Q: The target is a bacterial PEP-CTERM sorting domain-containing protein.

Target sequence: MRSFKQALMVGIALTALAAGGAQAASYSVSVITGLSGGSGFDTLSTPPAFSGSTASASFTYNGSLSFNNSAPQNNPSNPPGDLNSSFGFSAANVSAYSGSGTVTYQGTQVANFGTLAGFLSSSGSVAGYGYGSWYNISLGNLAAGTSLTITHDDGISLYRNGTRVAGGVSGPTSVVTDTFNNLAAGTYTLYYSRQNGTPSVLQVAVPEPASLALFGAGLLGLGYVRRRRTDKAA

Starting minibinder sequence: MEYEVEYKNGKARLWKDGEVIVAFQGEELPIKIEKFKKIVKTLPPNSPLGKVRRVALKNFEEGLKTGKDIPKKKFKPEDV

This is the structural model for those sequences.
């Protein structure tokens, strides 16, 4: 009788640890940044053409994909914030950073991704010229039936096992929301682009994991079993 | 490659082979069209992308100016 309560508590603790681990989202992120030439990107599995020098970085991100830079930057001749390739990535949530390259505009270095600090501080104005960033974000394995709701400006595209999933808007956008319903099981990658100032938005909403529902049912089951065993033992 | 362009219910859309590749809407619609215009002006006029986006820009500007829906129009870059 006592071993059942200990086994159930260990089972619930292991389930809670697994559920907690599932909530610790971890994304592989790659970024390429450069002068866009003003063309606006199609956000596909390959980087767009940049004009001149580029900088690139990769890292693990352990935070939410919820970024919204809607500050007014409506002057195409001086588009601050497009150089903000850090976008809103929190330094505390970045690990395994690897980066290189600089972006130069009219003889001035405007980005240097050689260090994490350089990447995070790459937020400046490039007067009279578009500055864009292209992102490759590994979402990992998703279960069949998953829905993704993605609010974005500019474009996105979603790939499953290297094949594009229909939907989304891959080129220039206003802030729009696209939903990918009832996805097949697979390994998913999200491509996203920012260009030509604000708004720049990427918000990926994932529904509550089924594991939280199973955890809640387990807690209710544990309470019921404990109550019944306590009553009878008395 | 077949493209479609539409301005309907205050939403500007461009499709490439059935997939939406440009989508402007909401309070920032005029600003987004103006930024799109500046981008389009930098594209080589004879490039396929330049031709397609100039057709789309003309449609979006007309829809914005008139406030009227413009029915979906199919086109190919080689026909522009």
């Amino acid at each position: 009788m006592r071993s059942f309560k200990q086994a159930l508590m260990v089972g619930i603790a292991l389930t809670a640890l697994a559920a907690g681990g599932a909530q610790a989202a971890s994304y592989s992120v790659s970024v390429i940044t450069g002068l866009s030439g003003g063309s606006g990107f199609d956000t596909l599995s390959t980087p767009p053409a940049f004009s001149g020098s580029t900088a690139s970085a990769s890292f693990t991100y352990n935070g939410s994909l919820s970024f919204n830079n809607s500050a007014p930057q409506n002057n195409p001749s001086n588009p601050p914030g497009d150089l903000n390739s850090s976008f809103g990535f929190s330094a505390a949530n970045v690990s395994a950073y690897s980066g290189s390259g600089t972006v130069t505009y009219q003889g001035t270095q405007v980005a240097n991704f050689g260090t994490l600090a350089g990447f995070l501080s790459s937020s400046g104005s490039v007067a009279g010229y578009g500055y864009g960033s292209w992102y490759n974000i590994s979402l990992g394995n998703l279960a069949a039936g998953t829905s993704l709701t993605i609010t974005h400006d500019d474009g996105i595209s979603l790939y499953r096992n290297g094949t594009r999933v229909a939907g989304g808007v891959s080129g220039p956008t206003s802030v729009v929301t696209d939903t990918f319903n009832n996805l097949a099981a697979g390994t998913y990658t999200l491509y996203y682009s920012r260009q030509n100032g604000t708004p720049s938005v990427l918000q990926v909403a994932v529904p509550e994991p089924a594991s939280l529902a199973l955890f809640g049912a387990g807690l209710l089951g544990l309470g019921y079993v404990r109550r019944r065993r306590t009553d009878k033992a008395a | 490659m077949e493209y479609e362009v539409e301005y309907k219910n205050g939403k500007a859309r461009l499709w490439k082979d059935g997939e939406v590749i440009v989508a402007f809407q909401g309070e920032e619609l005029p600003i987004k069209i103006e930024k799109f215009k500046k981008i389009v002006k930098t594209l080589p006029p004879n490039s396929p992308l330049g031709k397609v986006r100039r057709v789309a820009l003309k449609n979006f500007e007309e829809g914005l100016k008139t406030g009227k829906d413009i029915p979906k129009k199919k086109f190919k870059p080689e026909d522009v």

A: All structures and outcomes here are computed, so each verdict reflects a predicted interface score and not a measured affinity.

Q: What does F24→T do to the binder?

A: The mutant is predicted to bind far more weakly than the starting design, our incumbent. F24, on the binder's third strand, rests against target P172 and T173. With threonine there is no reliable model of the complex, perhaps because a small polar group cannot replace a ring lying against proline.

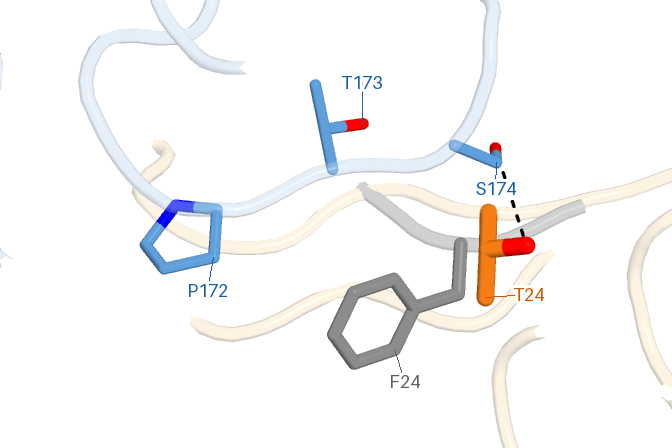
Binder F24→T, with the old side chain gray, the new one orange, and target P172, T173 and S174 blue. Throughout, dashed lines are the polar contacts of just the one model drawn; only those that persist from model to model count as bonds in the text.

Q: How about E19→P, on the same strand?

A: It is far inferior by the score. Binder E19 forms a salt bridge with target R164, touches A166 and hydrogen-bonds to the G167 backbone. The mutant cannot be placed with confidence. Proline removes the charge and fits strands poorly, and either could contribute.

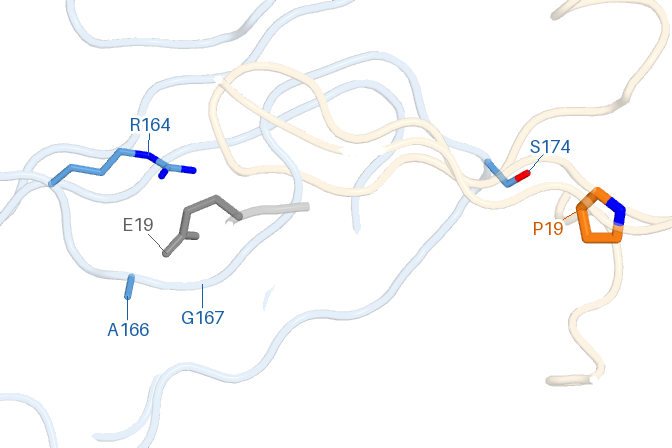
E19→P laid onto the incumbent's pose, near target R164, A166 and G167.

Q: What comes of A23→E + K38→S?

A: Predicted binding is much weaker. Binder A23 touches target V169 and pairs its backbone with P172 and S174. Glutamate keeps all this and reaches target V176, while binder position 38, in the first helix, has no consistent contact either way. Binder Q25 and K35 even gain hydrogen bonds, so lost contacts don't explain the drop. A charge beside two valines may be costly.

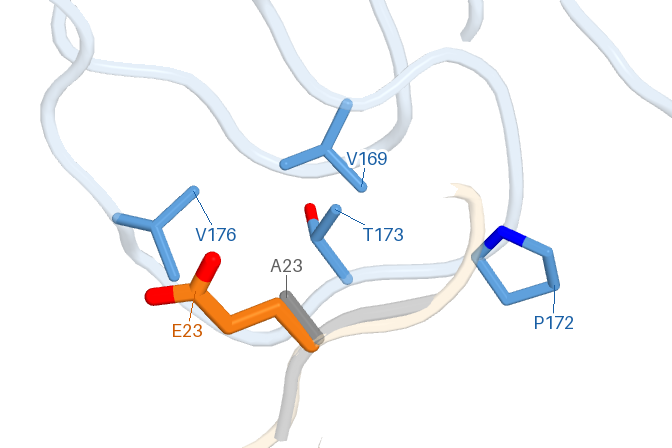
A23→E beside target V169, P172 and V176.

Q: And A23→V + R53→E?

A: By the score, this pair is far inferior. Valine preserves position 23's contacts and adds a backbone hydrogen bond to target T173. R53, in the binder's second helix, has a salt bridge to target D42 that glutamate cannot make, although both hydrogen-bond to target S39. Binder K38 and L43 gain contacts, but E19 loses target A166 and G167, and binder V20 loses target V169. Either mutation could be responsible.

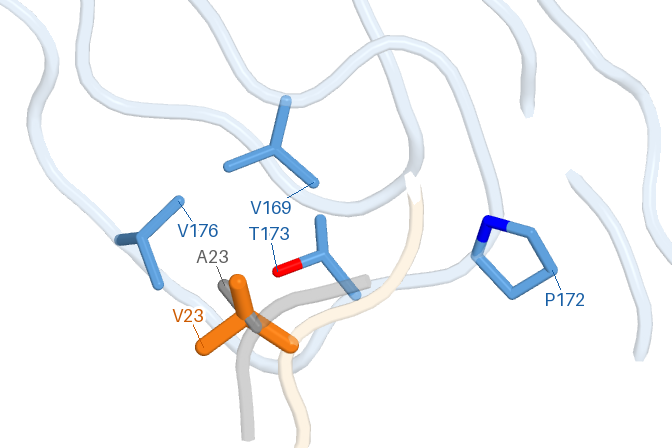
A23→V with target V169, P172 and T173.

Q: What if F24→E is made?

A: It is expected to bind much more weakly. The ring's packing against target P172 and T173 gives way to an uncertain placement of the binder. As with threonine, a polar side chain seems ill suited to that surface.

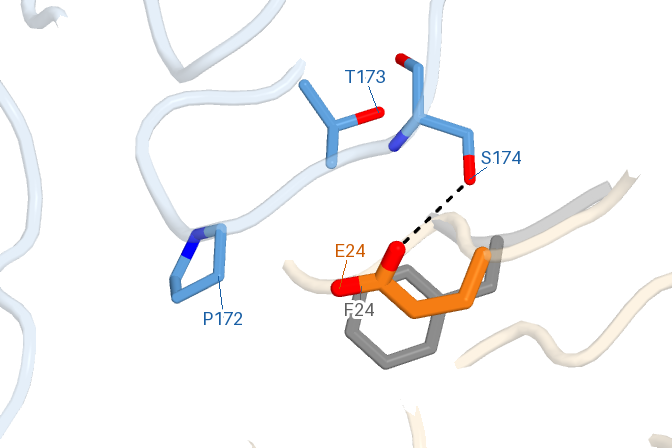
F24→E next to target P172, T173 and S174.

Q: How does E19→D compare?

A: It scores about level, so the incumbent stays. The shorter aspartate retains the salt bridge to target R164 but gives up A166 and G167, while binder K38 picks up target Y129. Keeping an acid here may matter more than its length.

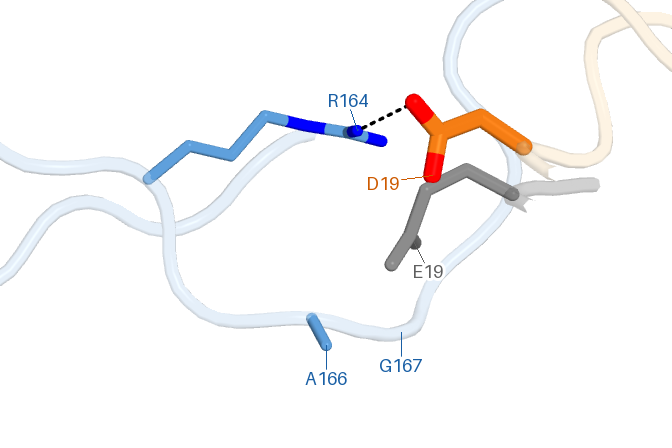
E19→D near target R164, A166 and G167.

Q: Where does E19→K + A23→V land?

A: Far below the incumbent by the score. No dependable complex emerges to compare with the original contacts at target R164 and V169. Lysine would face a like charge at target R164, a plausible penalty, but its effect cannot be separated from the valine's.

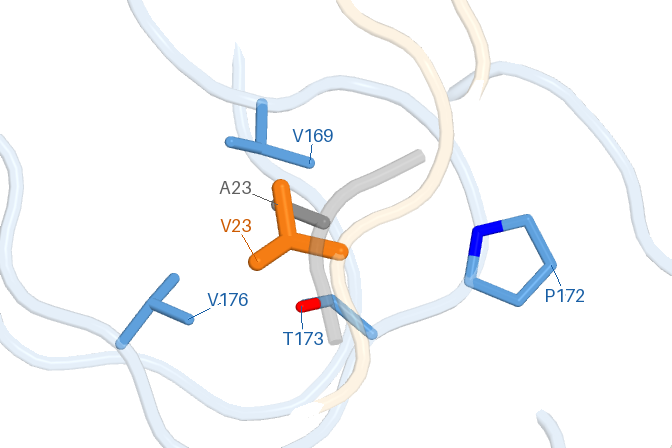
A23→V among target V169, P172, T173 and V176.

Q: What happens with V20→K?

A: This mutant is predicted to bind more tightly and becomes the incumbent, so K20 carries forward. Like valine, lysine at this third-strand position lies against target V169 and pairs its backbone with S170. Its hydrocarbon stem presumably substitutes for valine. The only added contact is elsewhere, between binder K35 and target Y129, so the local contacts leave the gain unexplained.

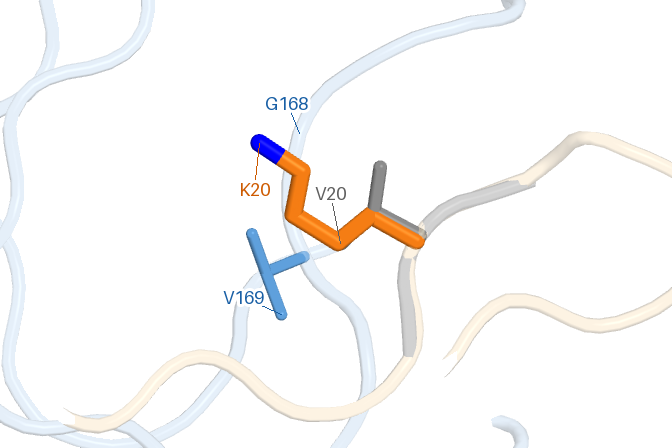
V20→K beside target G168 and V169.

Q: What about K35→R, in the first helix?

A: Predicted binding is essentially unchanged, and the incumbent keeps lysine. Both side chains touch target N196 and hydrogen-bond to the backbones of N196 and T198. Arginine adds a hydrogen bond to target Q73 but leaves Y129, which may be an even trade.

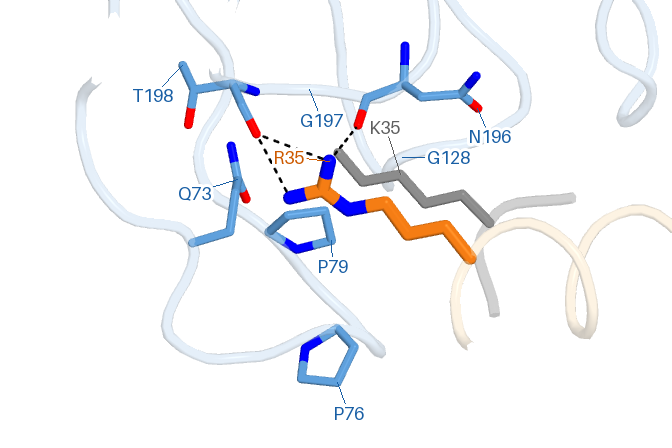
K35→R with target Q73, N196 and T198.

Q: How does F24→V + L43→T fare?

A: It is predicted to bind far more weakly. Valine only grazes target P172, T173 and S174, where phenylalanine sits firmly on the first two. Binder loop residue 43 is marginal either way, brushing target G38 and S39 as leucine and just S39 as threonine. Losing the ring is the likelier cause, though the pair doesn't isolate it.

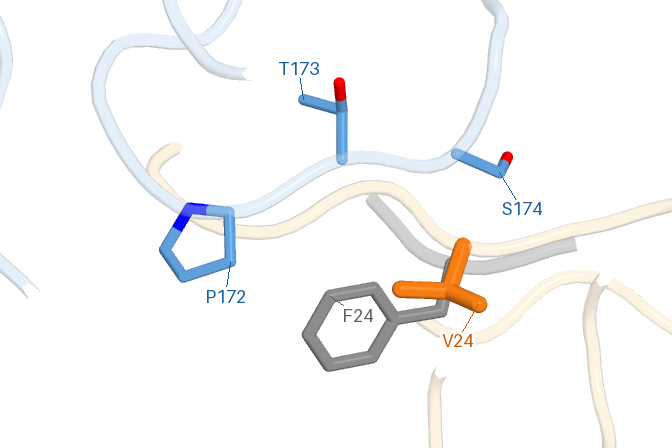
F24→V near target P172, T173 and S174.

Q: And A23→I by itself?

A: The score rates it far inferior. Isoleucine keeps alanine's contacts and adds target V176 and a backbone hydrogen bond to T173. Binder K20 gains a salt bridge to target D178, and binder Q25 a hydrogen bond to target V175. However, binder K32 stops packing against target T173 and S174, and binder K35 slips off target Y129. The extra bulk may shift how the first helix sits, at a cost the new contacts don't repay.

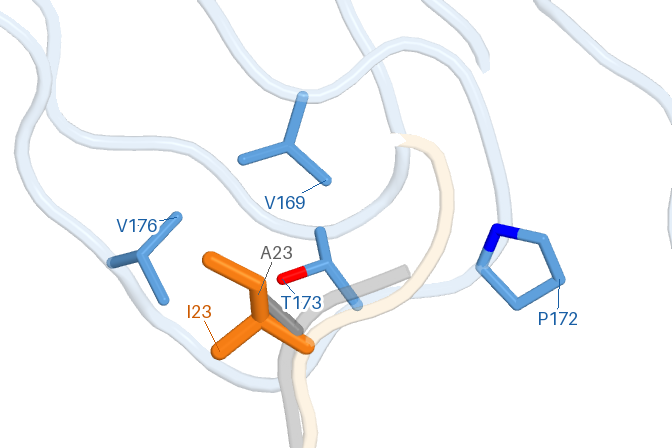
A23→I alongside target V169, T173 and V176.

Q: What is the result of K32→P + L49→F?

A: Much weaker predicted binding. K32, in the binder's first helix, forms salt bridges with target D153 and D154, hydrogen-bonds to the T173 backbone and lies against T173 and S174. Binder L49, in the second helix, merely skims target S39. The mutant has no trustworthy placement. Proline removes the charge and probably disrupts the helix, though phenylalanine may contribute too.

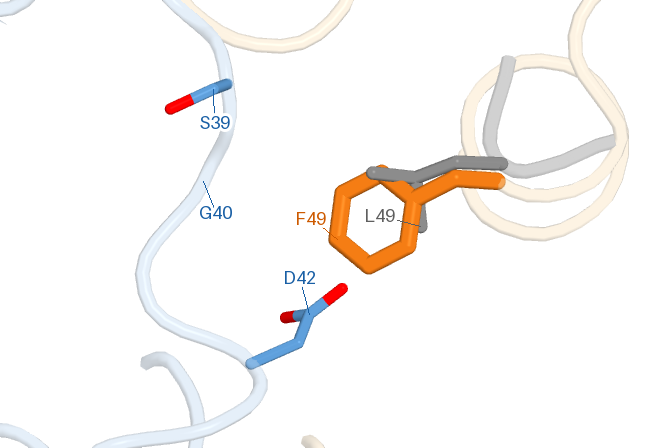
L49→F laid onto the incumbent's pose, near target S39, G40 and D42.

Q: How does I21→V + K35→R turn out?

A: It is superior by the score, and both mutations pass into the new incumbent. Binder position 21, on the third strand, keeps its backbone pairing with target G171. Arginine gives up lysine's hydrogen bond to target T198, but bonds to Q73 and the N74 and N196 backbones while lying across Q73, A127, G128 and Y129. Since K35→R alone is neutral, valine appears to matter, either by itself or by letting arginine settle differently.

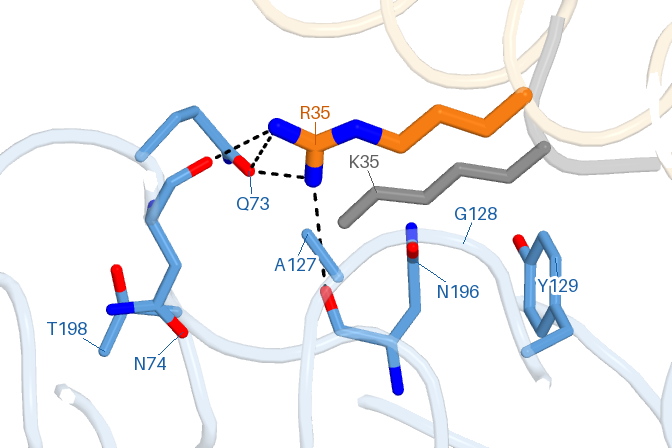
K35→R amid target Q73, N74, A127, G128, Y129 and N196.

Q: What does F24→I + R53→Q give?

A: A mutant predicted to bind more weakly. Isoleucine makes only glancing contact with target P172 and S174 in place of the ring's packing. Binder R53 is by now only loosely near target S39, G40 and D42, and glutamine just brushes S39. This hints that position 24 needs more than hydrophobicity, although the two effects aren't separated.

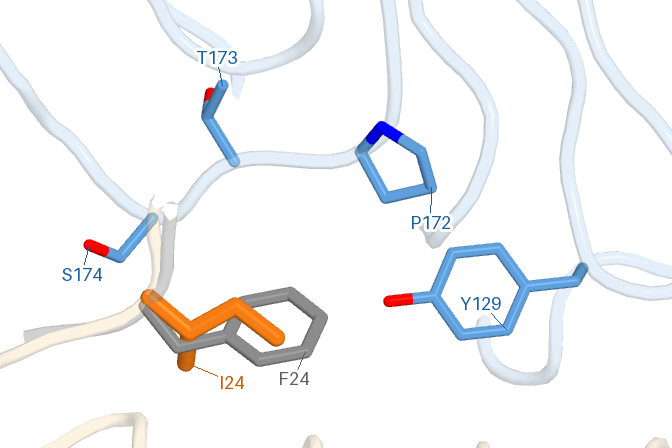
F24→I with target P172, T173 and S174.

Q: And F24→Y + L43→G?

A: The score is about the same, leaving the incumbent in place. Tyrosine covers target P172 and T173 as phenylalanine does, and also S174. Glycine drops leucine's faint contacts with target G38 and S39, and binder R35 loses target Y129. Retaining an aromatic ring probably explains the tolerance.

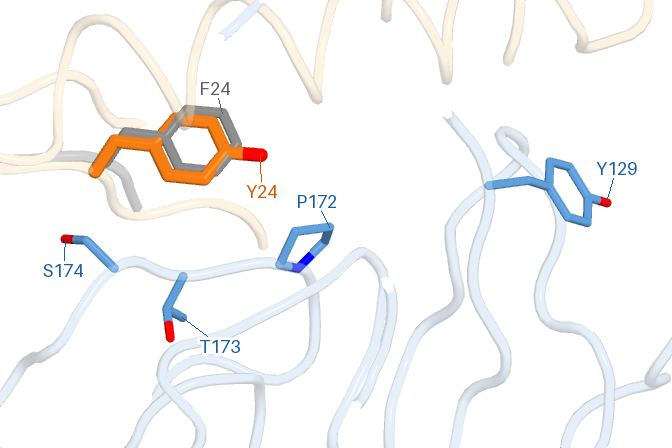
F24→Y beside target Y129, P172, T173 and S174.

Q: What is the effect of E19→R?

A: It is inferior by the score. In this incumbent, E19 touches target A166 and hydrogen-bonds to the G167 backbone. Arginine instead lies against target R164, bringing two positive charges together, and binder R35 loses target Y129. Repulsion is a reasonable inference, consistent with aspartate being tolerated here.

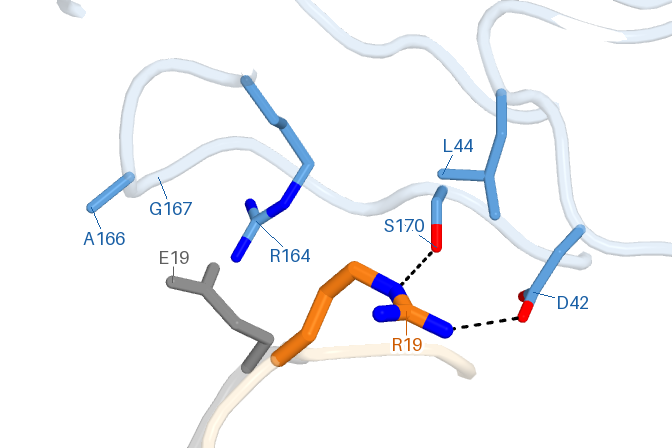
E19→R near target R164, A166 and G167.

Q: How about V22→R + A23→E?

A: Binding is predicted to be weaker. Binder V22, on the third strand, hardly reaches target V169 and P172, whereas arginine rests on P172. Glutamate adds target V176, but its backbone no longer pairs with P172. Binder Q25 gains a hydrogen bond to target V175, and binder R35 loses target Y129. Disturbed strand pairing may be the cost, with neither mutation singled out.

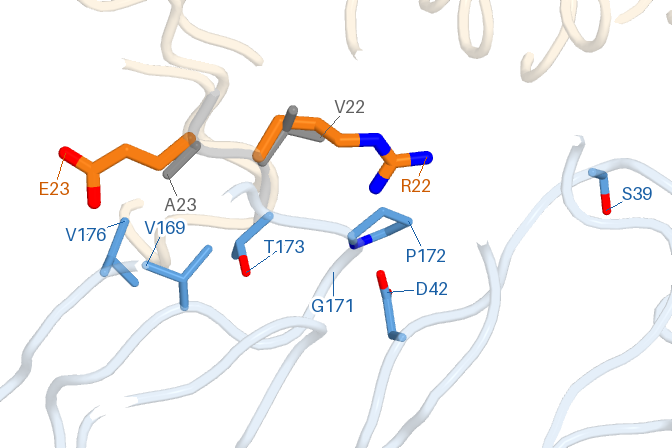
V22→R + A23→E with target V169, P172 and V176.

Q: What happens with V22→P + R35→F?

A: The mutant is far inferior by the score. Its position on the target is too uncertain to assign contacts. Proline could distort the binder strand despite V22's scant contact, and phenylalanine cannot make arginine's hydrogen bonds to target Q73, N74 and N196. Either might account for the loss.

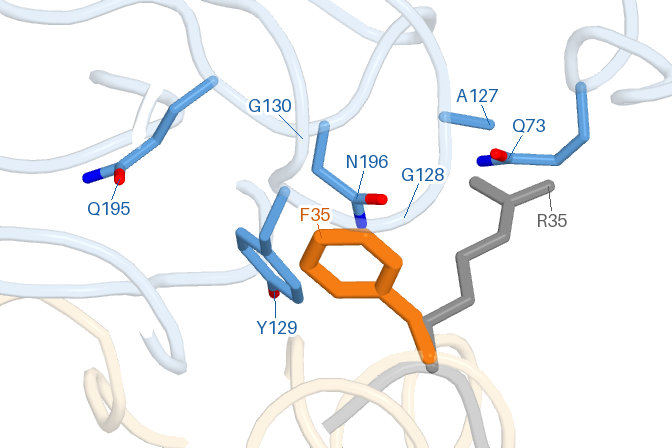
R35→F laid onto the incumbent's pose, near target Q73, Y129 and N196.

Q: Which design is best overall?

A: The incumbent carrying V20→K + I21→V + K35→R. It is predicted to bind far more tightly than the starting design, and its interface is modelled with confidence.

Final sequence: MEYEVEYKNGKARLWKDGEKVVAFQGEELPIKIERFKKIVKTLPPNSPLGKVRRVALKNFEEGLKTGKDIPKKKFKPEDV

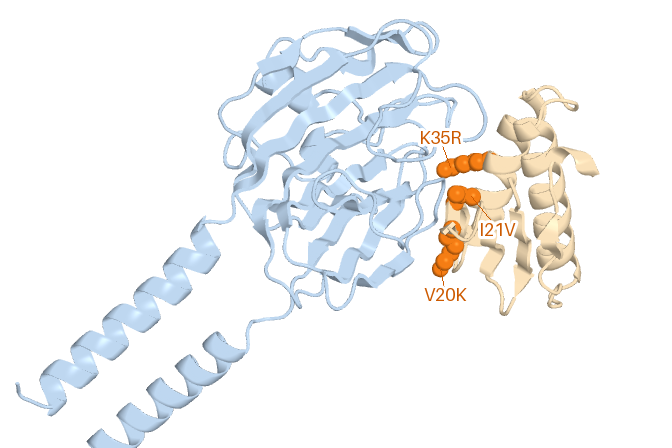
The whole final complex, with the target pale blue, the binder pale orange and side chains that differ from the start as orange spheres.

Q: So what does this target want from a binder?

A: The predictions favor a strand that pairs its backbone with the target's S170 to S174 stretch, through binder positions 20, 21, 23 and the adjoining Q25. Along that binder strand, they favor an acid at 19 near target R164, lysine over valine at 20, a small alanine at 23, and an aromatic ring at 24 to cover target P172 and T173.

On the binder's first helix, the favored design pairs K32 with target D153 and spreads R35 across the target loops around Q73, Y129 and N196, though arginine's advantage appears only alongside binder V21. Binder E28, I31 and I39 add packing but are not varied.

The predictions argue against positive charge at binder position 19, bulk or an acid at 23, non-aromatic residues at 24, and proline in the contacting strand or helix, with some of that evidence coming only from paired mutations. Preserving how strand and helix sit together seems to count for more than simply adding contacts.